User: How does a binder grip a helical surface where exposed hydrophobic side chains lie among arginines and lysines? The target is a four helix bundle protein from Gemmatimonas, and the starting design is a 72-residue minibinder.

Target: MGALPFGMPNHFDLRVYDAACQLSTVVIDSLDHCECNRVPGLRAQLISSVGSIAANTSEGAGRGTTAQFLNQLRIALGSANETRTHLMRARNEARLPTKPYFLCDSKALVTARMLASLIRRIEEDEARKKNERS

Starting design: MSEEEELEDEIQDLLEELSEVISEVIKNLSDEGLEKFHKKIEEFIKKFSKVEEGEKEALKELIAEFKKALKK

This is the structural model for those sequences.
Amino acid sequence: MGALPFGMPNHFDLRVYDAACQLSTVVIDSLDHCECNRVPGLRAQLISSVGSIAANTSEGAGRGTTAQFLNQLRIALGSANETRTHLMRARNEARLPTKPYFLCDSKALVTARMLASLIRRIEEDEARKKNERS
Amino acid sequence: MSEEEELEDEIQDLLEELSEVISEVIKNLSDEGLEKFHKKIEEFIKKFSKVEEGEKEALKELIAEFKKALKK
């Protein structure tokens, strides 16, 4: 048992990971209400982008450097924003109903905000450490 | 822990709570209610692009508003 290599509290990772998992669940469930399969690539793009969020916030990926973790979080944030884009496409082109759309997009917004906050925190810590070394 | 770290941690806790409440409230709202709450979330996120003390209080108010809707 040892300290985390990133100097970040474990509960940040868990909260963002939990949010990403909840988002994946609601997005996957929404596909039952959507004609996504008639829009080439949309179903796969939704599944891939939302799955990428959880994969890049996983505690299991946290054995790398702080810079590697920061890059993973940036990928996760990009994937959250991509998921929002695909949800809008599902609404506009695949008849995703109002309730599943707003549920999914609301959770995506919150997840993205959590990621942005964590990224900023790590960036500030890294900037401070670099200044202290010089 | 610095004051910025404590505020950030509190904001993360509140955002997690908001996400859970969204699941409960949105299931029970009309389409008009869903659109209204979604817009409130978008406006909150856009207004508070950076962590600040006003964000914590606004987030608490938003959560309370959503929970009040559950009682109706």

Expert: It has to cover the greasy surface while leaving the charges with partners or water. Every structure and outcome here is a computational prediction, and none comes from an assay.

User: What does swapping binder Glu5 to Gln and Lys50 to Leu do?

Expert: Computed binding is about the same, so the starting design remains the current lead. In helix 1, Gln5 still rests against target Arg121, giving up both the salt bridge to it and a repulsion from target Asp125, which may cancel. Loop position 50 only grazes the target either way.

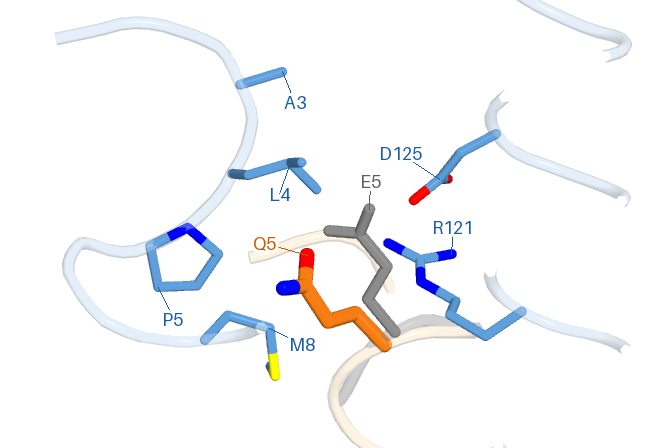
Glu5 to Gln near target Arg121 and Asp125, with the old side chain gray, the new one orange and target residues blue. Each close-up shows one of several predicted models, with close polar atoms joined by dashes; the text counts only contacts that most of the models share.

User: What about Asp13 to Thr with His38 to Asp?

Expert: Predicted affinity holds level, and neither swap is kept. Thr13 trades a salt bridge to target Arg15 for a hydrogen bond. In helix 2, Asp38 retains target Phe102 but loses histidine's contacts with Asp105 and Ser106. The binder shifts, and its Glu16 gains a possibly compensating bridge to target Arg15.

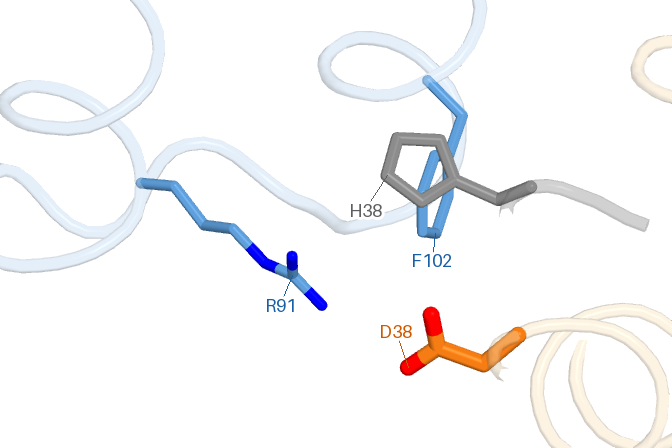
His38 to Asp near target Arg91 and Phe102, with the old binder laid onto the new pose.

User: And Asp9 to Glu with Ile45 to Asn?

Expert: This mutant is a better predicted binder and becomes the current lead. The longer Glu9 keeps target His11 and reaches Phe12, though it loses Arg15. In helix 2, Ile45 lay against target Arg113; Asn45 hydrogen-bonds to it and touches Leu109. Binder Ile22 and Val25 also settle onto target Phe102. Neither swap can be credited alone.

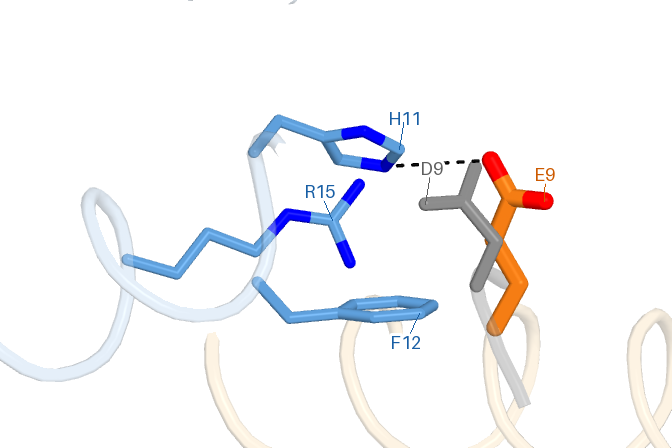
Asp9 to Glu beside target His11, Phe12 and Arg15.

User: How do Glu8 to Asp and Leu18 to Tyr fare?

Expert: Computed binding goes down sharply, so the lead stands. Both sit in helix 1: Asp8 adds contact with target Phe12 and a salt bridge to Arg121, while Tyr18 touches target Val110 as leucine did. A few contacts vanish elsewhere, including binder Val25 with target Phe102, but they hardly explain so large a drop.

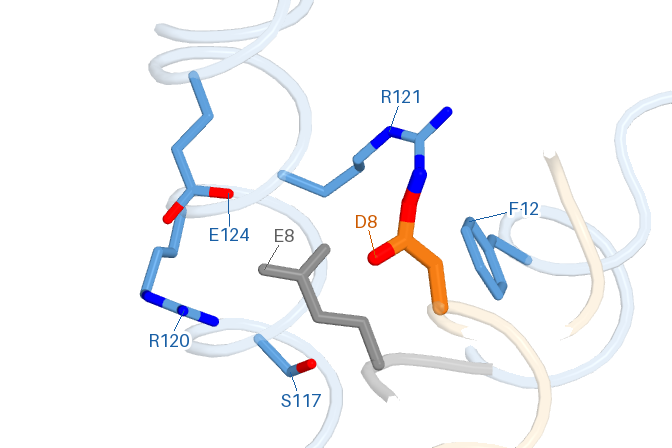
Glu8 to Asp among target Phe12, Arg120 and Arg121.

User: What about Glu8 to Trp and Leu18 to Arg?

Expert: The pair is expected to reduce affinity greatly and is discarded. Glu8 lay against target Arg121 and Leu18 against target Val110, but the mutant cannot be placed reliably. A bulky ring and an added positive charge may both fit this basic surface poorly.

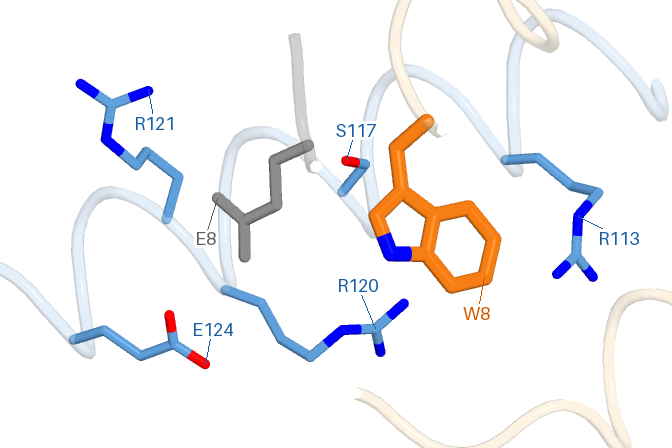
Glu8 to Trp laid onto the earlier design's pose, near target Ser117, Arg120 and Arg121.

User: What comes of Ile26 to Val with Asp31 to Trp?

Expert: It is a poorer predicted binder, so the lead is unchanged. Val26 keeps target Lys99 and Leu103, adding a backbone hydrogen bond to Lys99, and Trp31 in helix 2 meets target Thr98 as aspartate did. The cost may be indirect: binder Glu16 loses its bridge to target Arg15, and binder Glu35 its hydrogen bond to Thr98.

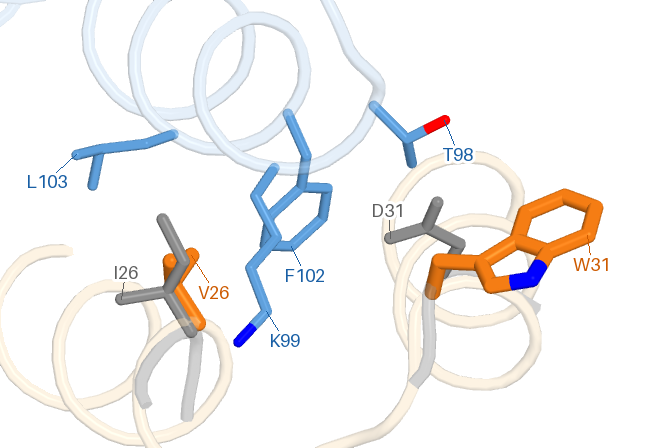
Ile26 to Val and Asp31 to Trp by target Thr98, Lys99 and Leu103.

User: And Asp13 to Glu with Val51 to His?

Expert: Computed binding scarcely moves, and the lead stays. Glu13 preserves the bridge to target Arg15. In the loop, valine touched target Ser117 and Arg120; His51 leaves the serine and hydrogen-bonds to the arginine, apparently an even trade.

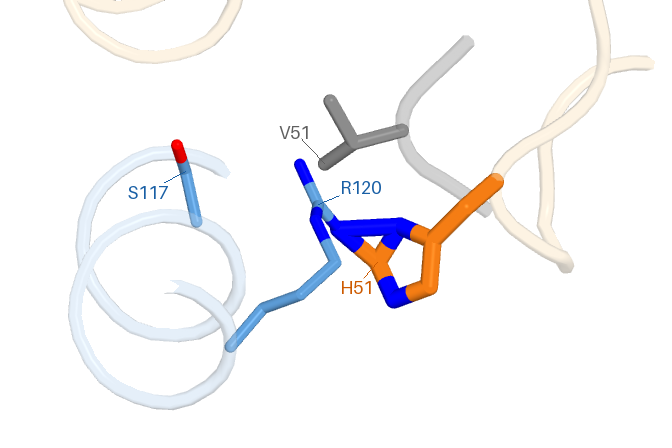
Val51 to His beside target Ser117 and Arg120.

User: What happens with Leu15 to Val, Phe37 to Asp and Glu42 to Met?

Expert: Predicted affinity falls steeply, and all three are dropped. No dependable bound arrangement emerges. Leu15 had nestled among target Val110, Arg113 and Met114, a space valine may underfill. Phe37 only brushed target Phe102, so a charge there might instead disturb the binder's own packing. Glu42 had bridged to target Arg84. The effects cannot be separated.

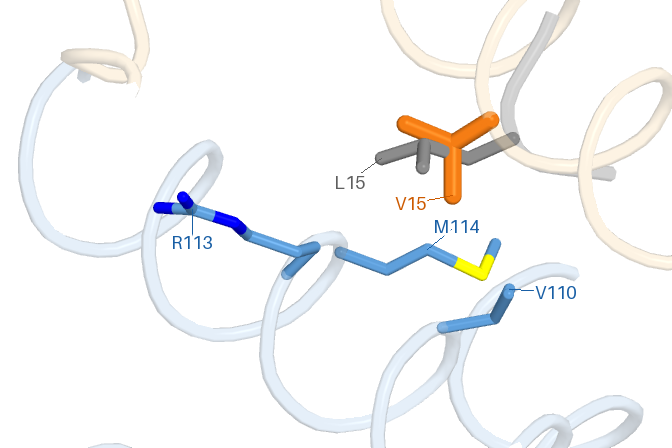
Leu15 to Val among target Val110, Arg113 and Met114.

User: How about Val25 to Gln, Glu35 to His and Phe48 to Tyr?

Expert: Computed binding goes down, leaving the lead in place. Gln25 loses valine's contact with target Phe102, and binder Ile22 leaves that ring too. His35 moves from target Thr98 onto Phe102, perhaps an inadequate replacement for that nonpolar cover. Loop residue 48 keeps its backbone hydrogen bond to target Arg113.

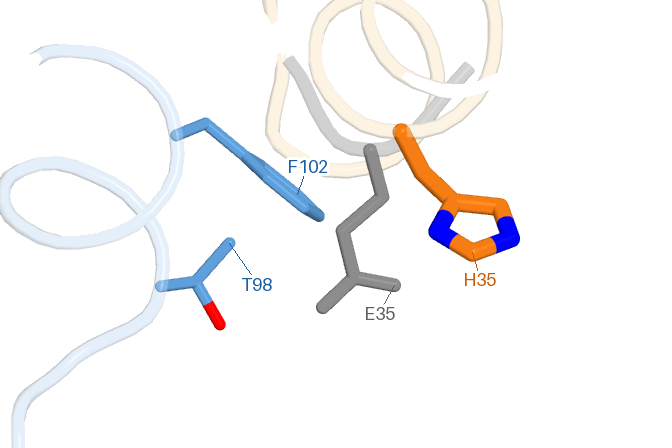
Glu35 to His near target Thr98 and Phe102.

User: And Gln12 to Met with Glu42 to Ile?

Expert: These swaps are expected to enhance affinity, and both carry forward. In helix 1, Met12 sits among target Phe12, Arg15 and Met114 like glutamine, without the hydrogen bond to the Met114 backbone; a flexible nonpolar chain plausibly suits that patch. In helix 2, Ile42 makes little contact, shedding both a bridge to target Arg84 and repulsion from Asp105. Either swap could be responsible.

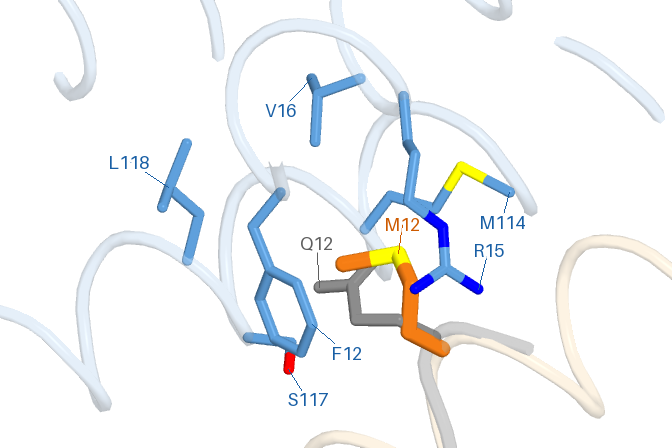
Gln12 to Met among target Phe12, Arg15, Val16 and Met114.

User: What do Glu8 to Gln and Phe37 to Pro do?

Expert: They give a poorer predicted binder, which is set aside. Gln8 replaces a salt bridge to target Arg121 with a hydrogen bond, while Pro37 has no lasting target contact and may distort helix 2. The binder shifts, taking its Leu15 and Leu18 off target Val110.

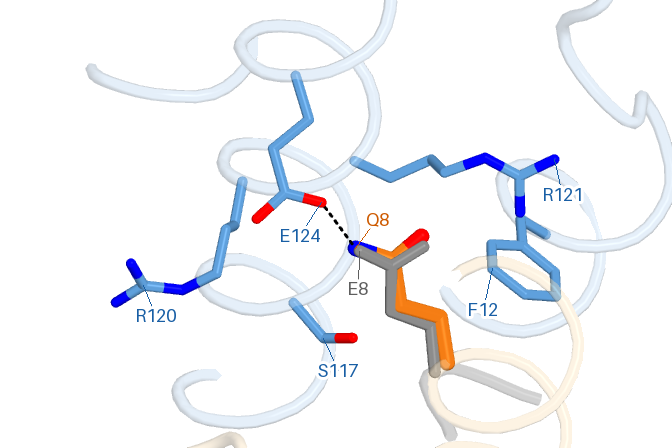
Glu8 to Gln near target Phe12, Arg121 and Glu124.

User: What about Ile26 to Glu, Lys46 to Ser and Glu52 to Lys?

Expert: Computed binding goes up, making this the current lead. Glu26 keeps target Lys99 and Leu103, adding Phe102 and a backbone hydrogen bond to Lys99. In helix 3, Lys52 bridges to target Glu124 where glutamate bridged to Arg120, now a like-charged neighbor. Position 46 has no steady partner either way. Binder Glu8 also gains a hydrogen bond to target Ser117, so the benefit may be spread out.

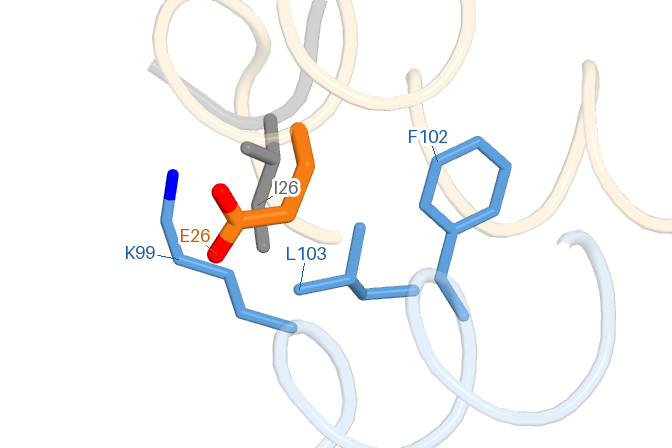
Ile26 to Glu against target Lys99, Phe102 and Leu103.

User: And Leu34 to Arg, Asn45 to Ile and Glu55 to Arg?

Expert: This combination is expected to reduce affinity and is not kept. The binder docks differently: Arg34 in helix 2 loses leucine's hold on target Lys99 and Phe102, and residue 45 moves from target Leu109 to Phe102 and Asp105. In helix 3, Arg55 forfeits bridges to target Arg113 and Arg120 and lies against Arg113, so repulsion probably contributes.

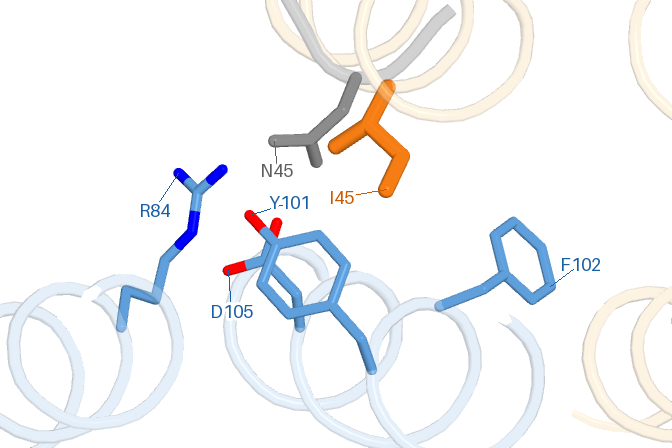
Asn45 to Ile near target Phe102 and Asp105, with the old binder laid onto the new pose.

User: How do Glu8 to Val and Asp13 to Trp fare?

Expert: Down goes computed binding, and the lead stays. Val8 touches target Phe12 and Arg121 but cannot reproduce glutamate's hydrogen bond to Ser117 or bridge to Arg120. Trp13 merely skims target Arg15, aspartate's former bridge partner. Removing two acids likely weakens the charge match.

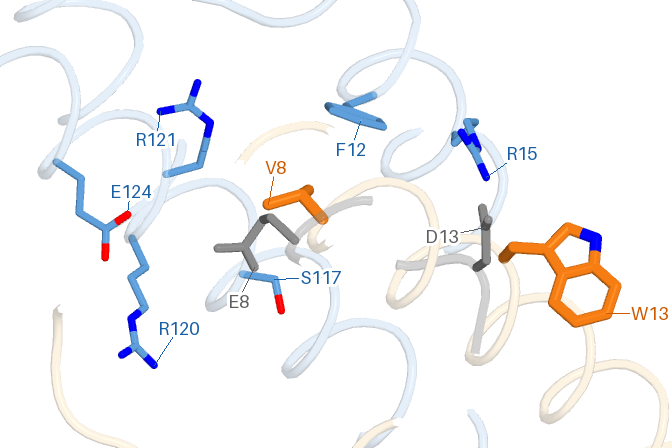
Glu8 to Val and Asp13 to Trp near target Phe12, Arg15, Ser117 and Arg120.

User: What about Leu34 to Met with Asn45 to Val?

Expert: The mutant is a poorer predicted binder and is dropped. Met34 keeps target Phe102 but exchanges Lys99 for Leu103, and Val45 touches target Leu109 as asparagine did. Looser packing along helix 2 may matter, since binder Ile41 leaves target Phe102 and binder Phe44 leaves target Arg113.

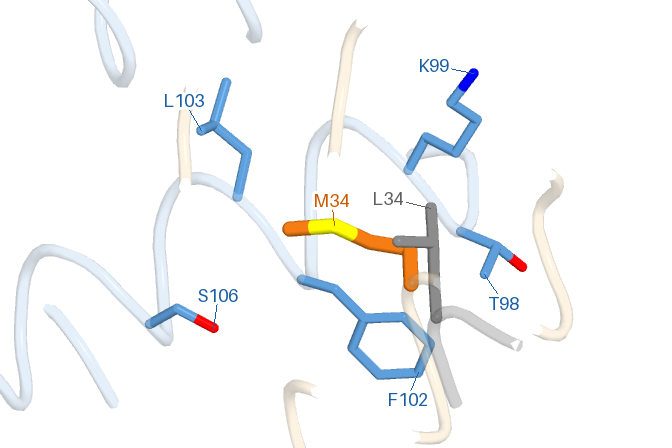
Leu34 to Met among target Lys99, Phe102 and Leu103.

User: And Asp13 to Ser with Glu35 to Asp?

Expert: Expected affinity is essentially unchanged, as is the lead. Ser13 hydrogen-bonds to target Arg15 in place of a salt bridge, and the shorter Asp35 loses the bridge to target Arg91. Neither bridge appears essential.

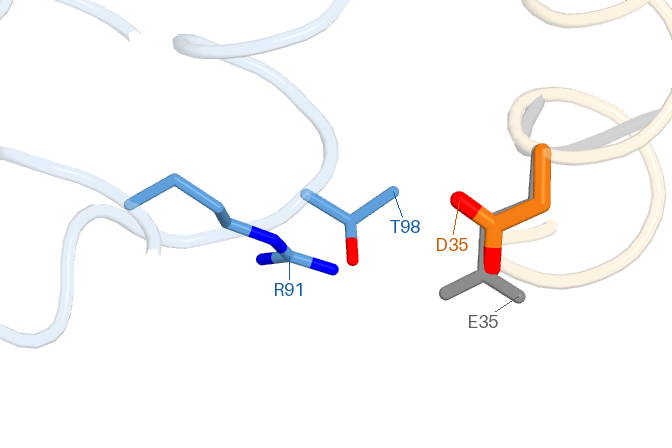
Glu35 to Asp near target Arg91 and Thr98.

User: What if Asp13 to Ser comes with Ile11 to Val?

Expert: Computed binding stays level, so neither is adopted. Ser13 again hydrogen-bonds to target Arg15, and trimming residue 11 in helix 1 removes only its glancing contact with target Arg120.

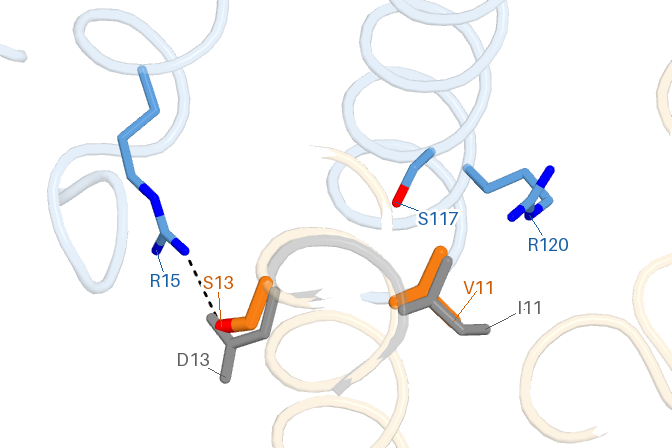
Asp13 to Ser and Ile11 to Val with target Arg15, Ser117 and Arg120.

User: How about Leu34 to Ile with Asn45 to Tyr?

Expert: It is a comparable predicted binder, and the lead is retained. Ile34 keeps target Lys99 and Phe102 and adds Thr98, while Tyr45 keeps target Leu109 and adds Arg113. Binder Leu15 loses target Val110, possibly offsetting those gains.

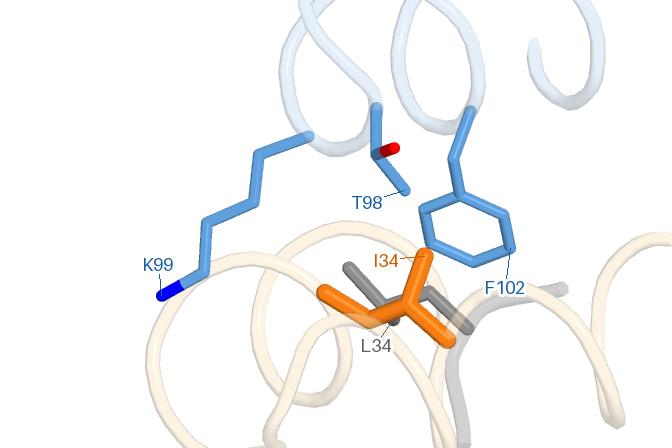
Leu34 to Ile beside target Thr98, Lys99 and Phe102.

User: Which design is best overall?

Expert: The current lead, a far better predicted binder than the start, with a confidently modelled interface. It carries Asp9 to Glu, Gln12 to Met, Ile26 to Glu, Glu42 to Ile, Ile45 to Asn, Lys46 to Ser and Glu52 to Lys.

Final design: MSEEEELEEEIMDLLEELSEVISEVEKNLSDEGLEKFHKKIIEFNSKFSKVKEGEKEALKELIAEFKKALKK

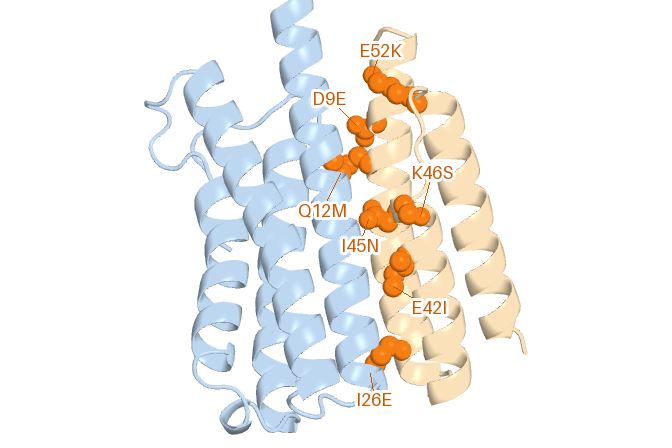
The final complex, with the target pale blue, the binder pale orange and side chains that differ from the start as orange spheres.

User: So what does this target want from a binder?

Expert: The predictions favor a nonpolar center edged mostly with acids. Binder Met12, Leu15 and Leu18 cover the patch formed by target Phe12, Val110 and Met114, while binder Ile22, Val25, Leu34 and Ile41 surround target Phe102. Glutamates at binder positions 8, 9, 16 and 55 pair with target Arg15, Arg113 and Arg120. Binder Glu26 lies along target Lys99, and binder Lys52 meets target Glu124. Position 13 accepts several polar side chains, and Ile34 with Tyr45 is tolerated.

The predictions disfavor replacing Glu8, putting arginine at 18, 34 or 55, shrinking Leu15, making Val25 polar, or placing aspartate or proline at 37. Added bulk or hydrophobicity is no guarantee of gain. Because the swaps came in groups, each single-position preference remains an inference.